Researcher: The surface this nanobody covers combines a helix face with neighbouring loops and strands of large ribosomal subunit protein mL53.

The target sequence is MAASRGAVVLKTVKKIIVQFCPFESNVRSTREFLIVVGSEKARATNMNCEVITEVKHDRSEPTIDITFLDGERLLMKGSKLTTQELLSALQTRCSAKDPQAKAGDKK

The starting nanobody is QLQLVESGGGLVQAGGSLRLSCTASGSTSFMGWFRQGPGKEREFVASIDIYTGKTYYVDSVKGRFTISRDNAKNTLYLQMNSLKSEDTAVYYCAAIAADSLLNDAHWGKGTRVTVSS

Computed backbone of the complex, before any changes:
């Protein structure tokens, strides 16, 4: 397993919508987040989870909109958050919703 | 250090065509064209996702402009047909480097397009 890049588990996630303007200076963490959650490894943890990318060119701020299987919704505005902060917010909620994910494995 | 070199700008009659080229010095993940007219903000024109081939256009150029890429030459093209006076601008090539962890946009110096009536 490539050890870097966050082995994100999406078992409790229904859909992730990532919206950003790729040529703006405030999108780096959002692009990196998208790469991690859209990776083959992340998708293998839940093949029913949709990961949708909406590329914009209107200079709007990047957003990450996550719907969990239990109906909870997490909206993050990525312009001021690091990749780790974005991934941690997702992973904390995933762990809280999946007792097996809380089985003590940590970085 | 991704470097971008544009060419192909010039003076053209309304209704005419031009093809802009942009050669990148390294691998890219996204490339595009922006333009800045006199007294205006720089605006998006067209882009292409290098991995998927998906293209994007501002509405005012759809049907008239075509973005494309030659992977072997690492060169981005913008075919501009049915040019109008409002297309007059400096056109800038933009790219996201494939190997950059920061993924900041890189910009060319621009090439001037003037459409005469």

Modeller: Structures and outcomes here are all computed, with no experiment behind them. Numbering runs sequentially along each chain, not by an antibody scheme. Every swap is in the binder and is made on the running best.

Researcher: Is the I96Q variant worse at binding than the starting design?

Modeller: No, it is predicted to be equivalent, so I96 stays. Isoleucine rests against target P22 and F23. Glutamine gives up F23 but hydrogen-bonds to the P22 backbone and reaches target R31, apparently an even trade.

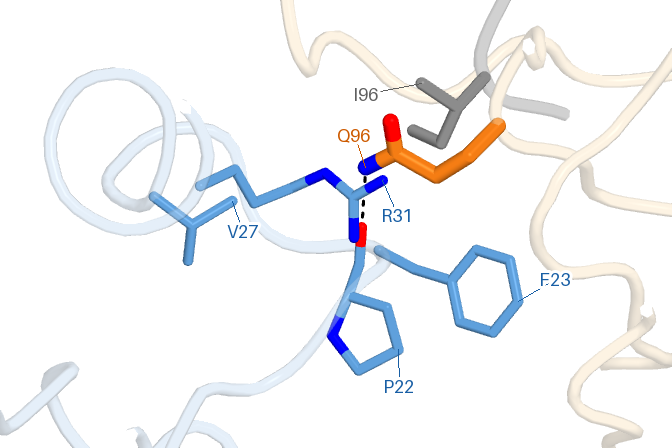
I96Q is shown with the old side chain gray, the new one orange, and target P22, F23, V27 and R31 blue. The close-ups each come from a single predicted structure, whose polar contacts are dashed; the text follows the consensus of the predictions, so the two can differ.

Researcher: Do F30D, G32M, S47I and L102I make a better or a worse binder?

Modeller: A far worse one, by prediction. Originally F30 lies against target P22, F23 and V55, S47 hydrogen-bonds to target H57, and L102 meets target R28. The variant has no reliable pose, but a charge in that nonpolar patch and a lost hydroxyl could both hurt.

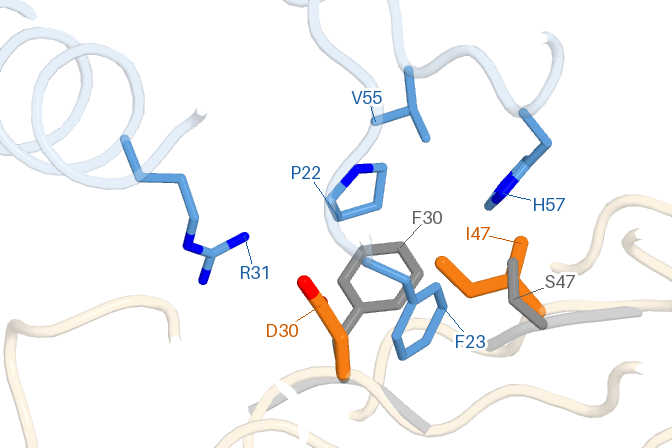
F30D and S47I are overlaid on the earlier pose, near target P22, F23, V55 and H57.

Researcher: Do F30V, Y51V and T52D make the association less stable?

Modeller: Yes, the modelled association weakens, and its geometry is uncertain. Of the three original residues only F30 has steady target contacts, so valine may be too short there, though that swap isn't isolated.

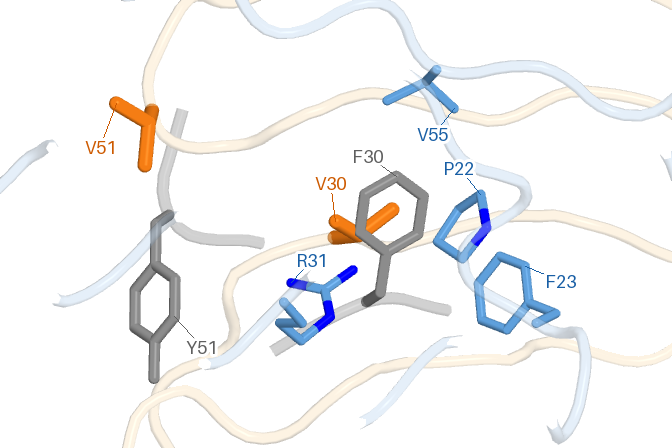
F30V and Y51V appear with target P22, F23, R31 and V55.

Researcher: Is the binder worse after Y56H, A94G, L101Y and D104S?

Modeller: Yes, it is expected to bind worse. Y56 covers target V55 and H57, and A94 touches target F23, while the other two have little contact. Shrinking those two contact residues may loosen the fit, but the variant can't be placed dependably.

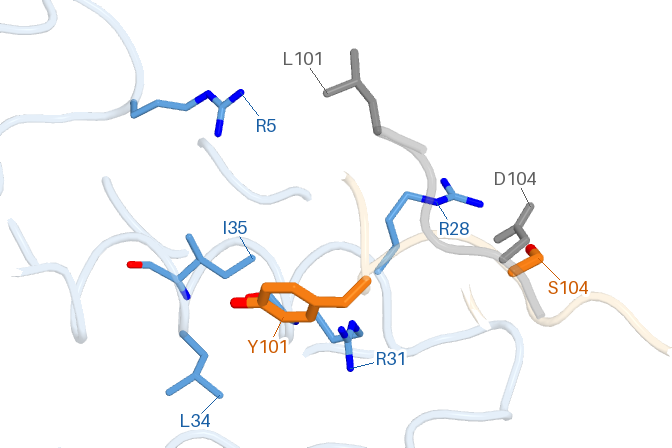
L101Y and D104S are overlaid on the earlier pose, near target R28, R31 and I35.

Researcher: I'm worried S100P might wreck binding. Should I be?

Modeller: No, predicted binding improves, and this becomes the running best. Serine has no steady contact and proline only grazes target I35, but the backbone of binder N103 gains a hydrogen bond to target R31. Proline restricts backbone motion, so it may hold the loop in a useful shape.

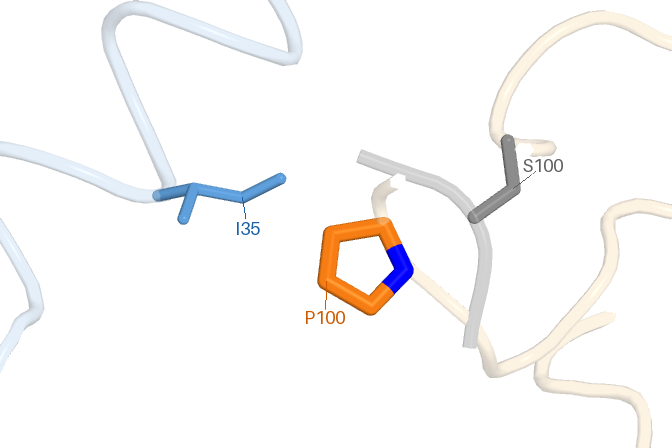
S100P appears beside target I35, with the old binder overlaid on the new pose.

Researcher: Is the variant with F30Y, S47N and D104P worse than the running best?

Modeller: Yes, far worse in the prediction, with no trustworthy pose. The swaps alter the ring against target F23 and V55, replace the serine bonded to target H57, and remove a salt bridge that D104 now makes with target R28. Their effects can't be separated here.

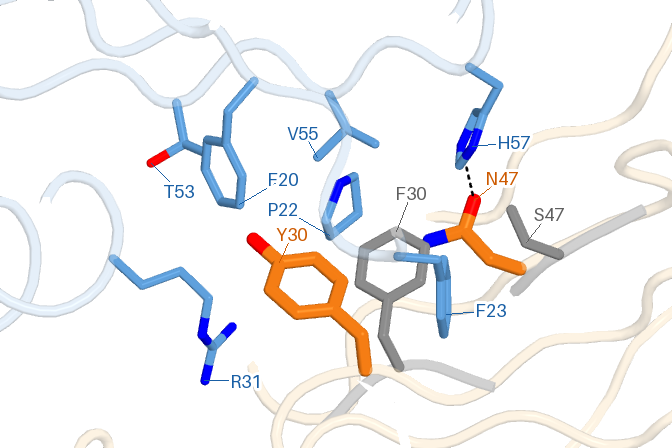
F30Y and S47N appear with target F20, F23, V55 and H57.

Researcher: Better or worse with F30V, G32S, S47N and I96M?

Modeller: Much worse, as modelled. F30 and I96 both touch target F23, G32 skims it, and S47 bonds to target H57. The new contacts are unresolved, but reshaping so much around one ring plausibly spoils its fit.

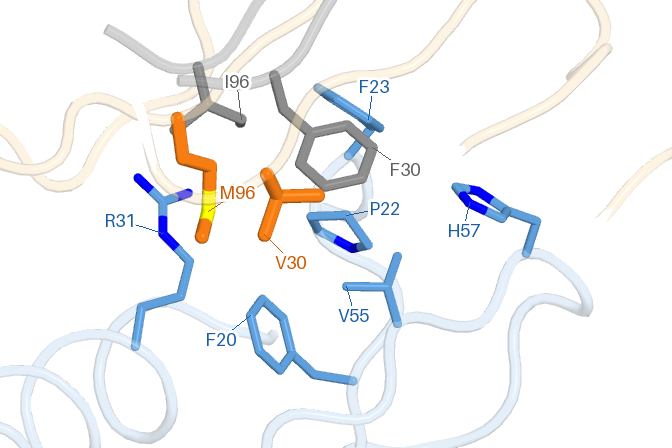
I96M and F30V appear with target P22, F23, R31 and V55.

Researcher: Does G32Y alone destabilize the association?

Modeller: Yes, predicted stability falls sharply, and no clear pose emerges. Glycine, with no side chain, only brushes target F23. Tyrosine probably fills space that the target's ring needs.

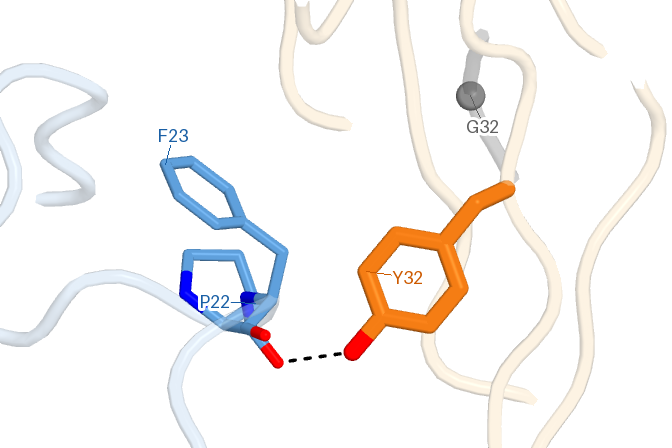
G32Y appears beside target P22 and F23.

Researcher: Does it bind worse after A94R, A95F, P100Y and D104S?

Modeller: Yes, computed binding is worse. R94 still meets target F23, F95 hardly does, and Y100 reaches target R31. However, S104 loses the salt bridge to target R28, binder N103 leaves R31, and binder A105 leaves F23. These losses seem to outweigh the gains, which include extra packing by binder F30 and S47.

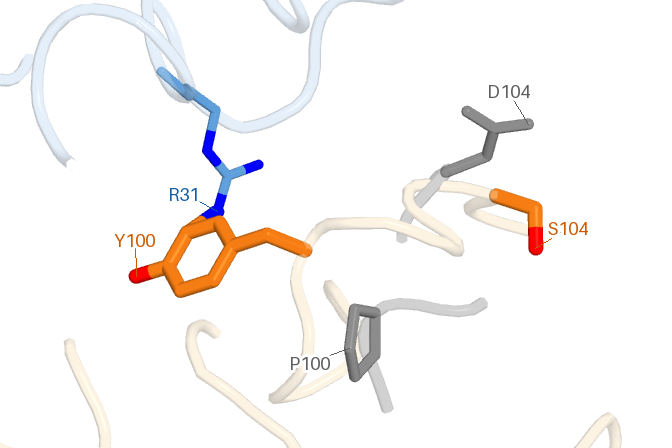
P100Y and D104S appear with target R31, the old binder overlaid on the new pose.

Researcher: Should I worry about I96A?

Modeller: Yes, binding is predicted to worsen greatly. In the running best, I96 spans target P22, F23 and R31. The variant's placement is uncertain, but a lone methyl group probably leaves too much of that surface uncovered.

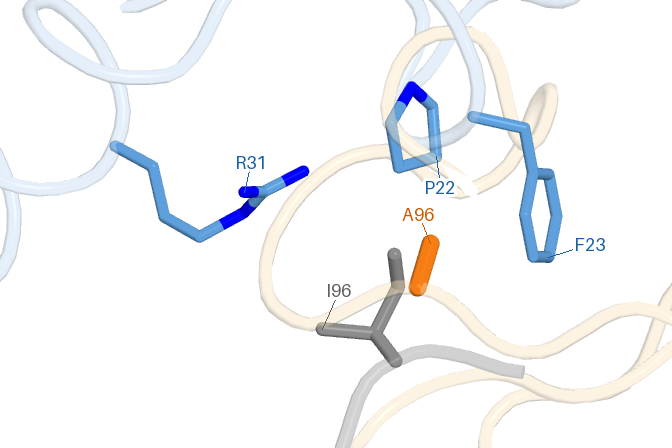
I96A is overlaid on the earlier pose, near target P22, F23 and R31.

Researcher: Is the F30Y, I96V and L101S variant worse at binding?

Modeller: No, it is predicted to be far better and becomes the running best. Y30 keeps target F23 and V55 and adds F20 and P22. V96 holds target P22 and F23 while releasing R31. Where leucine had no steady contact, S101 makes a backbone hydrogen bond to target R28.

Elsewhere, binder S29 hydrogen-bonds to target R31 as N103 lets go of it, binder S47 settles against target F23 and H57, and binder E41 loses a salt bridge to target R59. Broader aromatic packing may help, but no swap earns sole credit. F30Y also belongs to an earlier losing set, so its companions evidently matter.

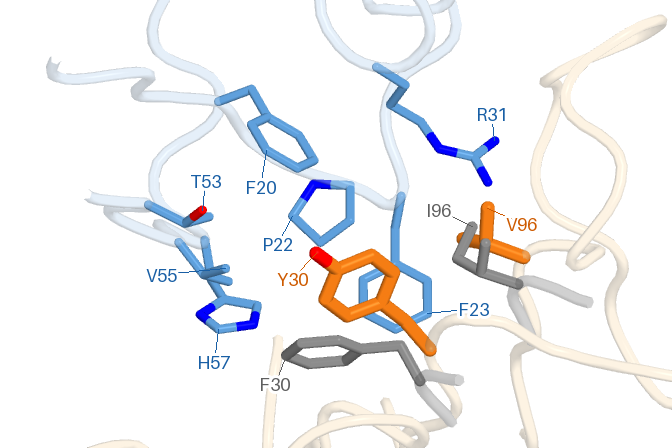
F30Y and I96V appear with target F20, P22, F23, R31 and V55.

Researcher: Does Y51G give a better or a worse binder?

Modeller: Neither; predicted binding stays comparable, and the running best is unchanged. Neither residue contacts the target steadily, which suggests this ring is dispensable.

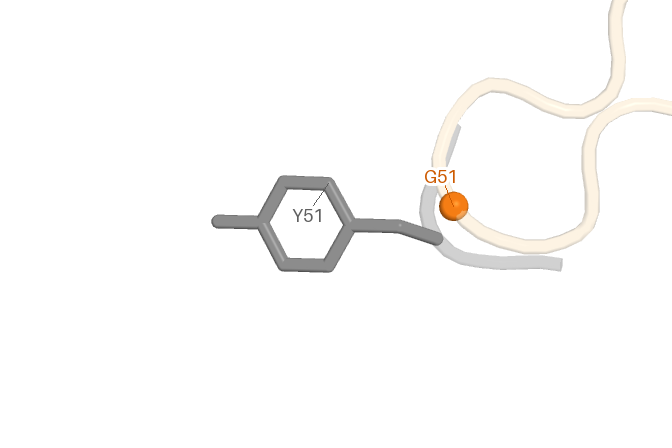
Y51G is shown with no target residue near enough to draw.

Researcher: Do S29G, S47K, Y56F and N103R make the complex less stable?

Modeller: Yes, far less stable in the model, with no convincing pose. The swaps remove the serines bonded to target R31 and H57 and alter residues touching target V55 and R28. Lysine may crowd H57, and arginine may repel R28.

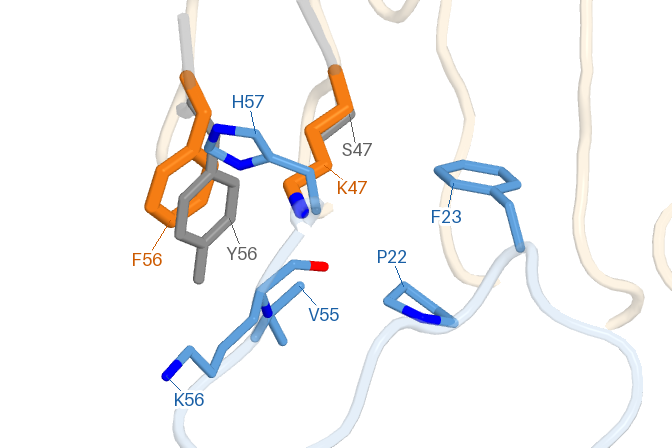
S47K and Y56F appear with target F23, V55, K56 and H57.

Researcher: Is it a worse binder after S29A, Y51G, A97S and N103S?

Modeller: No, it is predicted to bind better, and all four swaps enter the running best. S97 keeps the backbone hydrogen bond to target R31, S103 still leans on target R28, and position 51 remains without steady contact. A29 actually loses serine's bond to R31, so the contacts don't explain the gain.

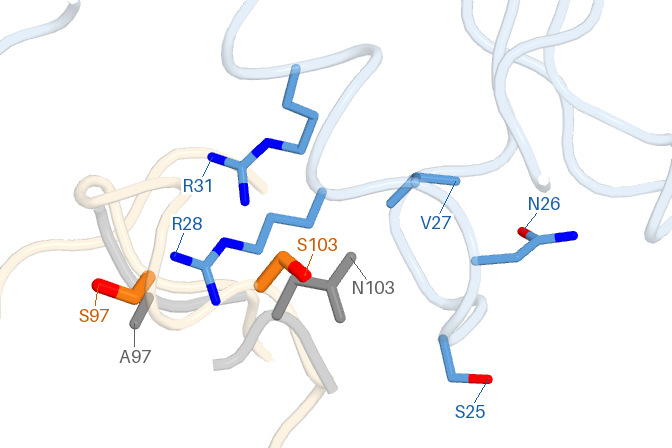
N103S and A97S appear with target S25, N26, V27, R28 and R31.

Researcher: Could A29S, P100S, S101L and S103N wreck binding?

Modeller: Yes, restoring these starting residues makes predicted binding far worse. P100 by now lies across target R31, E32 and I35, and serine loses all that. N103 gains hydrogen bonds to R31, but binder S97 loses its own, and S29 and L101 make no steady contact. Losing proline is a plausible cause, given its earlier benefit alone.

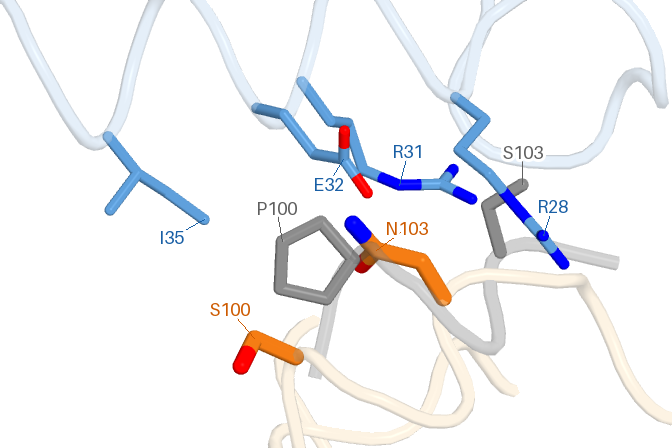
S103N and P100S appear with target R28, R31, E32 and I35.

Researcher: Is the G32N, S47R, Y56R and D99S variant worse than the running best?

Modeller: Yes, it is computed to be much worse, and its contacts can't be assigned. S47 and Y56 both sit against target H57, where two long, charged arginines may fit poorly. Asparagine at 32 could crowd target F23, while D99 has only a glancing contact with target R31 to lose.

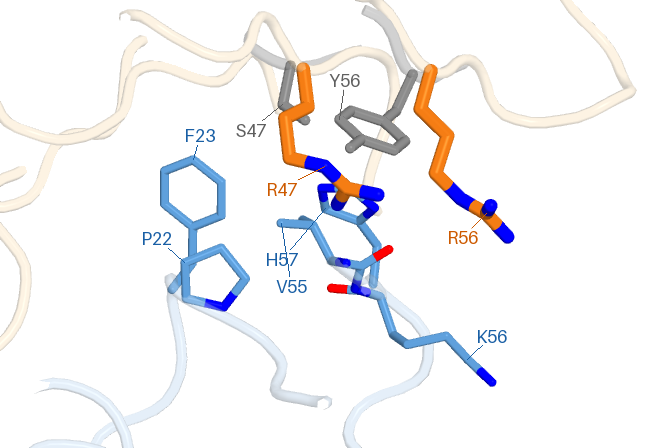
S47R and Y56R are overlaid on the earlier pose, near target F23, V55, K56 and H57.

Researcher: Which design is best overall?

Modeller: The one carrying S29A, F30Y, Y51G, I96V, A97S, S100P, L101S and N103S. It has a confidently modelled interface and is predicted to bind far better than the start.

Its sequence is QLQLVESGGGLVQAGGSLRLSCTASGSTAYMGWFRQGPGKEREFVASIDIGTGKTYYVDSVKGRFTISRDNAKNTLYLQMNSLKSEDTAVYYCAAVSADPSLSDAHWGKGTRVTVSS

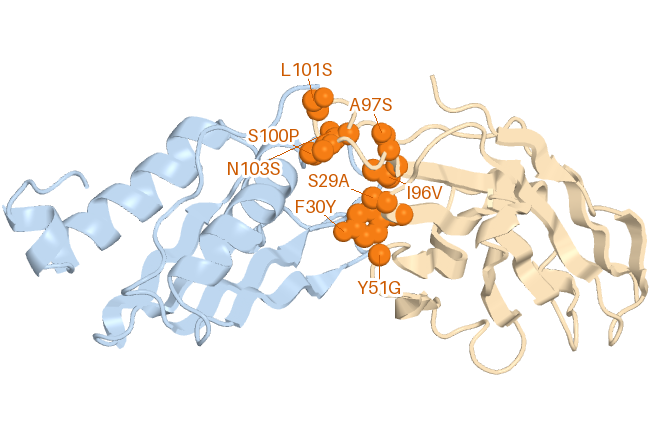
The final complex shows the target in pale blue and the binder in pale orange, with side chains that differ from the start as orange spheres.

Researcher: What does this target want from a binder?

Modeller: The predictions favor a largely nonpolar cradle for target F23, built from binder Y30, F34, A94, V96 and A105. An aromatic ring suits position 30, where tyrosine also covers target F20, P22 and V55. Position 96 seems to need more bulk than alanine, with isoleucine, glutamine and valine all accommodated. Target H57 is met by the rings of binder F44 and Y56 and the small, hydrogen-bonding S47.

Along the target helix, they favor proline at binder position 100, against target R31, E32 and I35, alongside a backbone hydrogen bond from binder S97 to R31 and contact between binder S103 and target R28.

The clearest things to avoid are tyrosine at binder position 32 and alanine at 96, each predicted to be very damaging alone. Every other replacement of G32, every replacement of S47 or Y56, and every nonaromatic residue tried at 30 also fares worse, though only in combined swaps, so those warnings are less certain.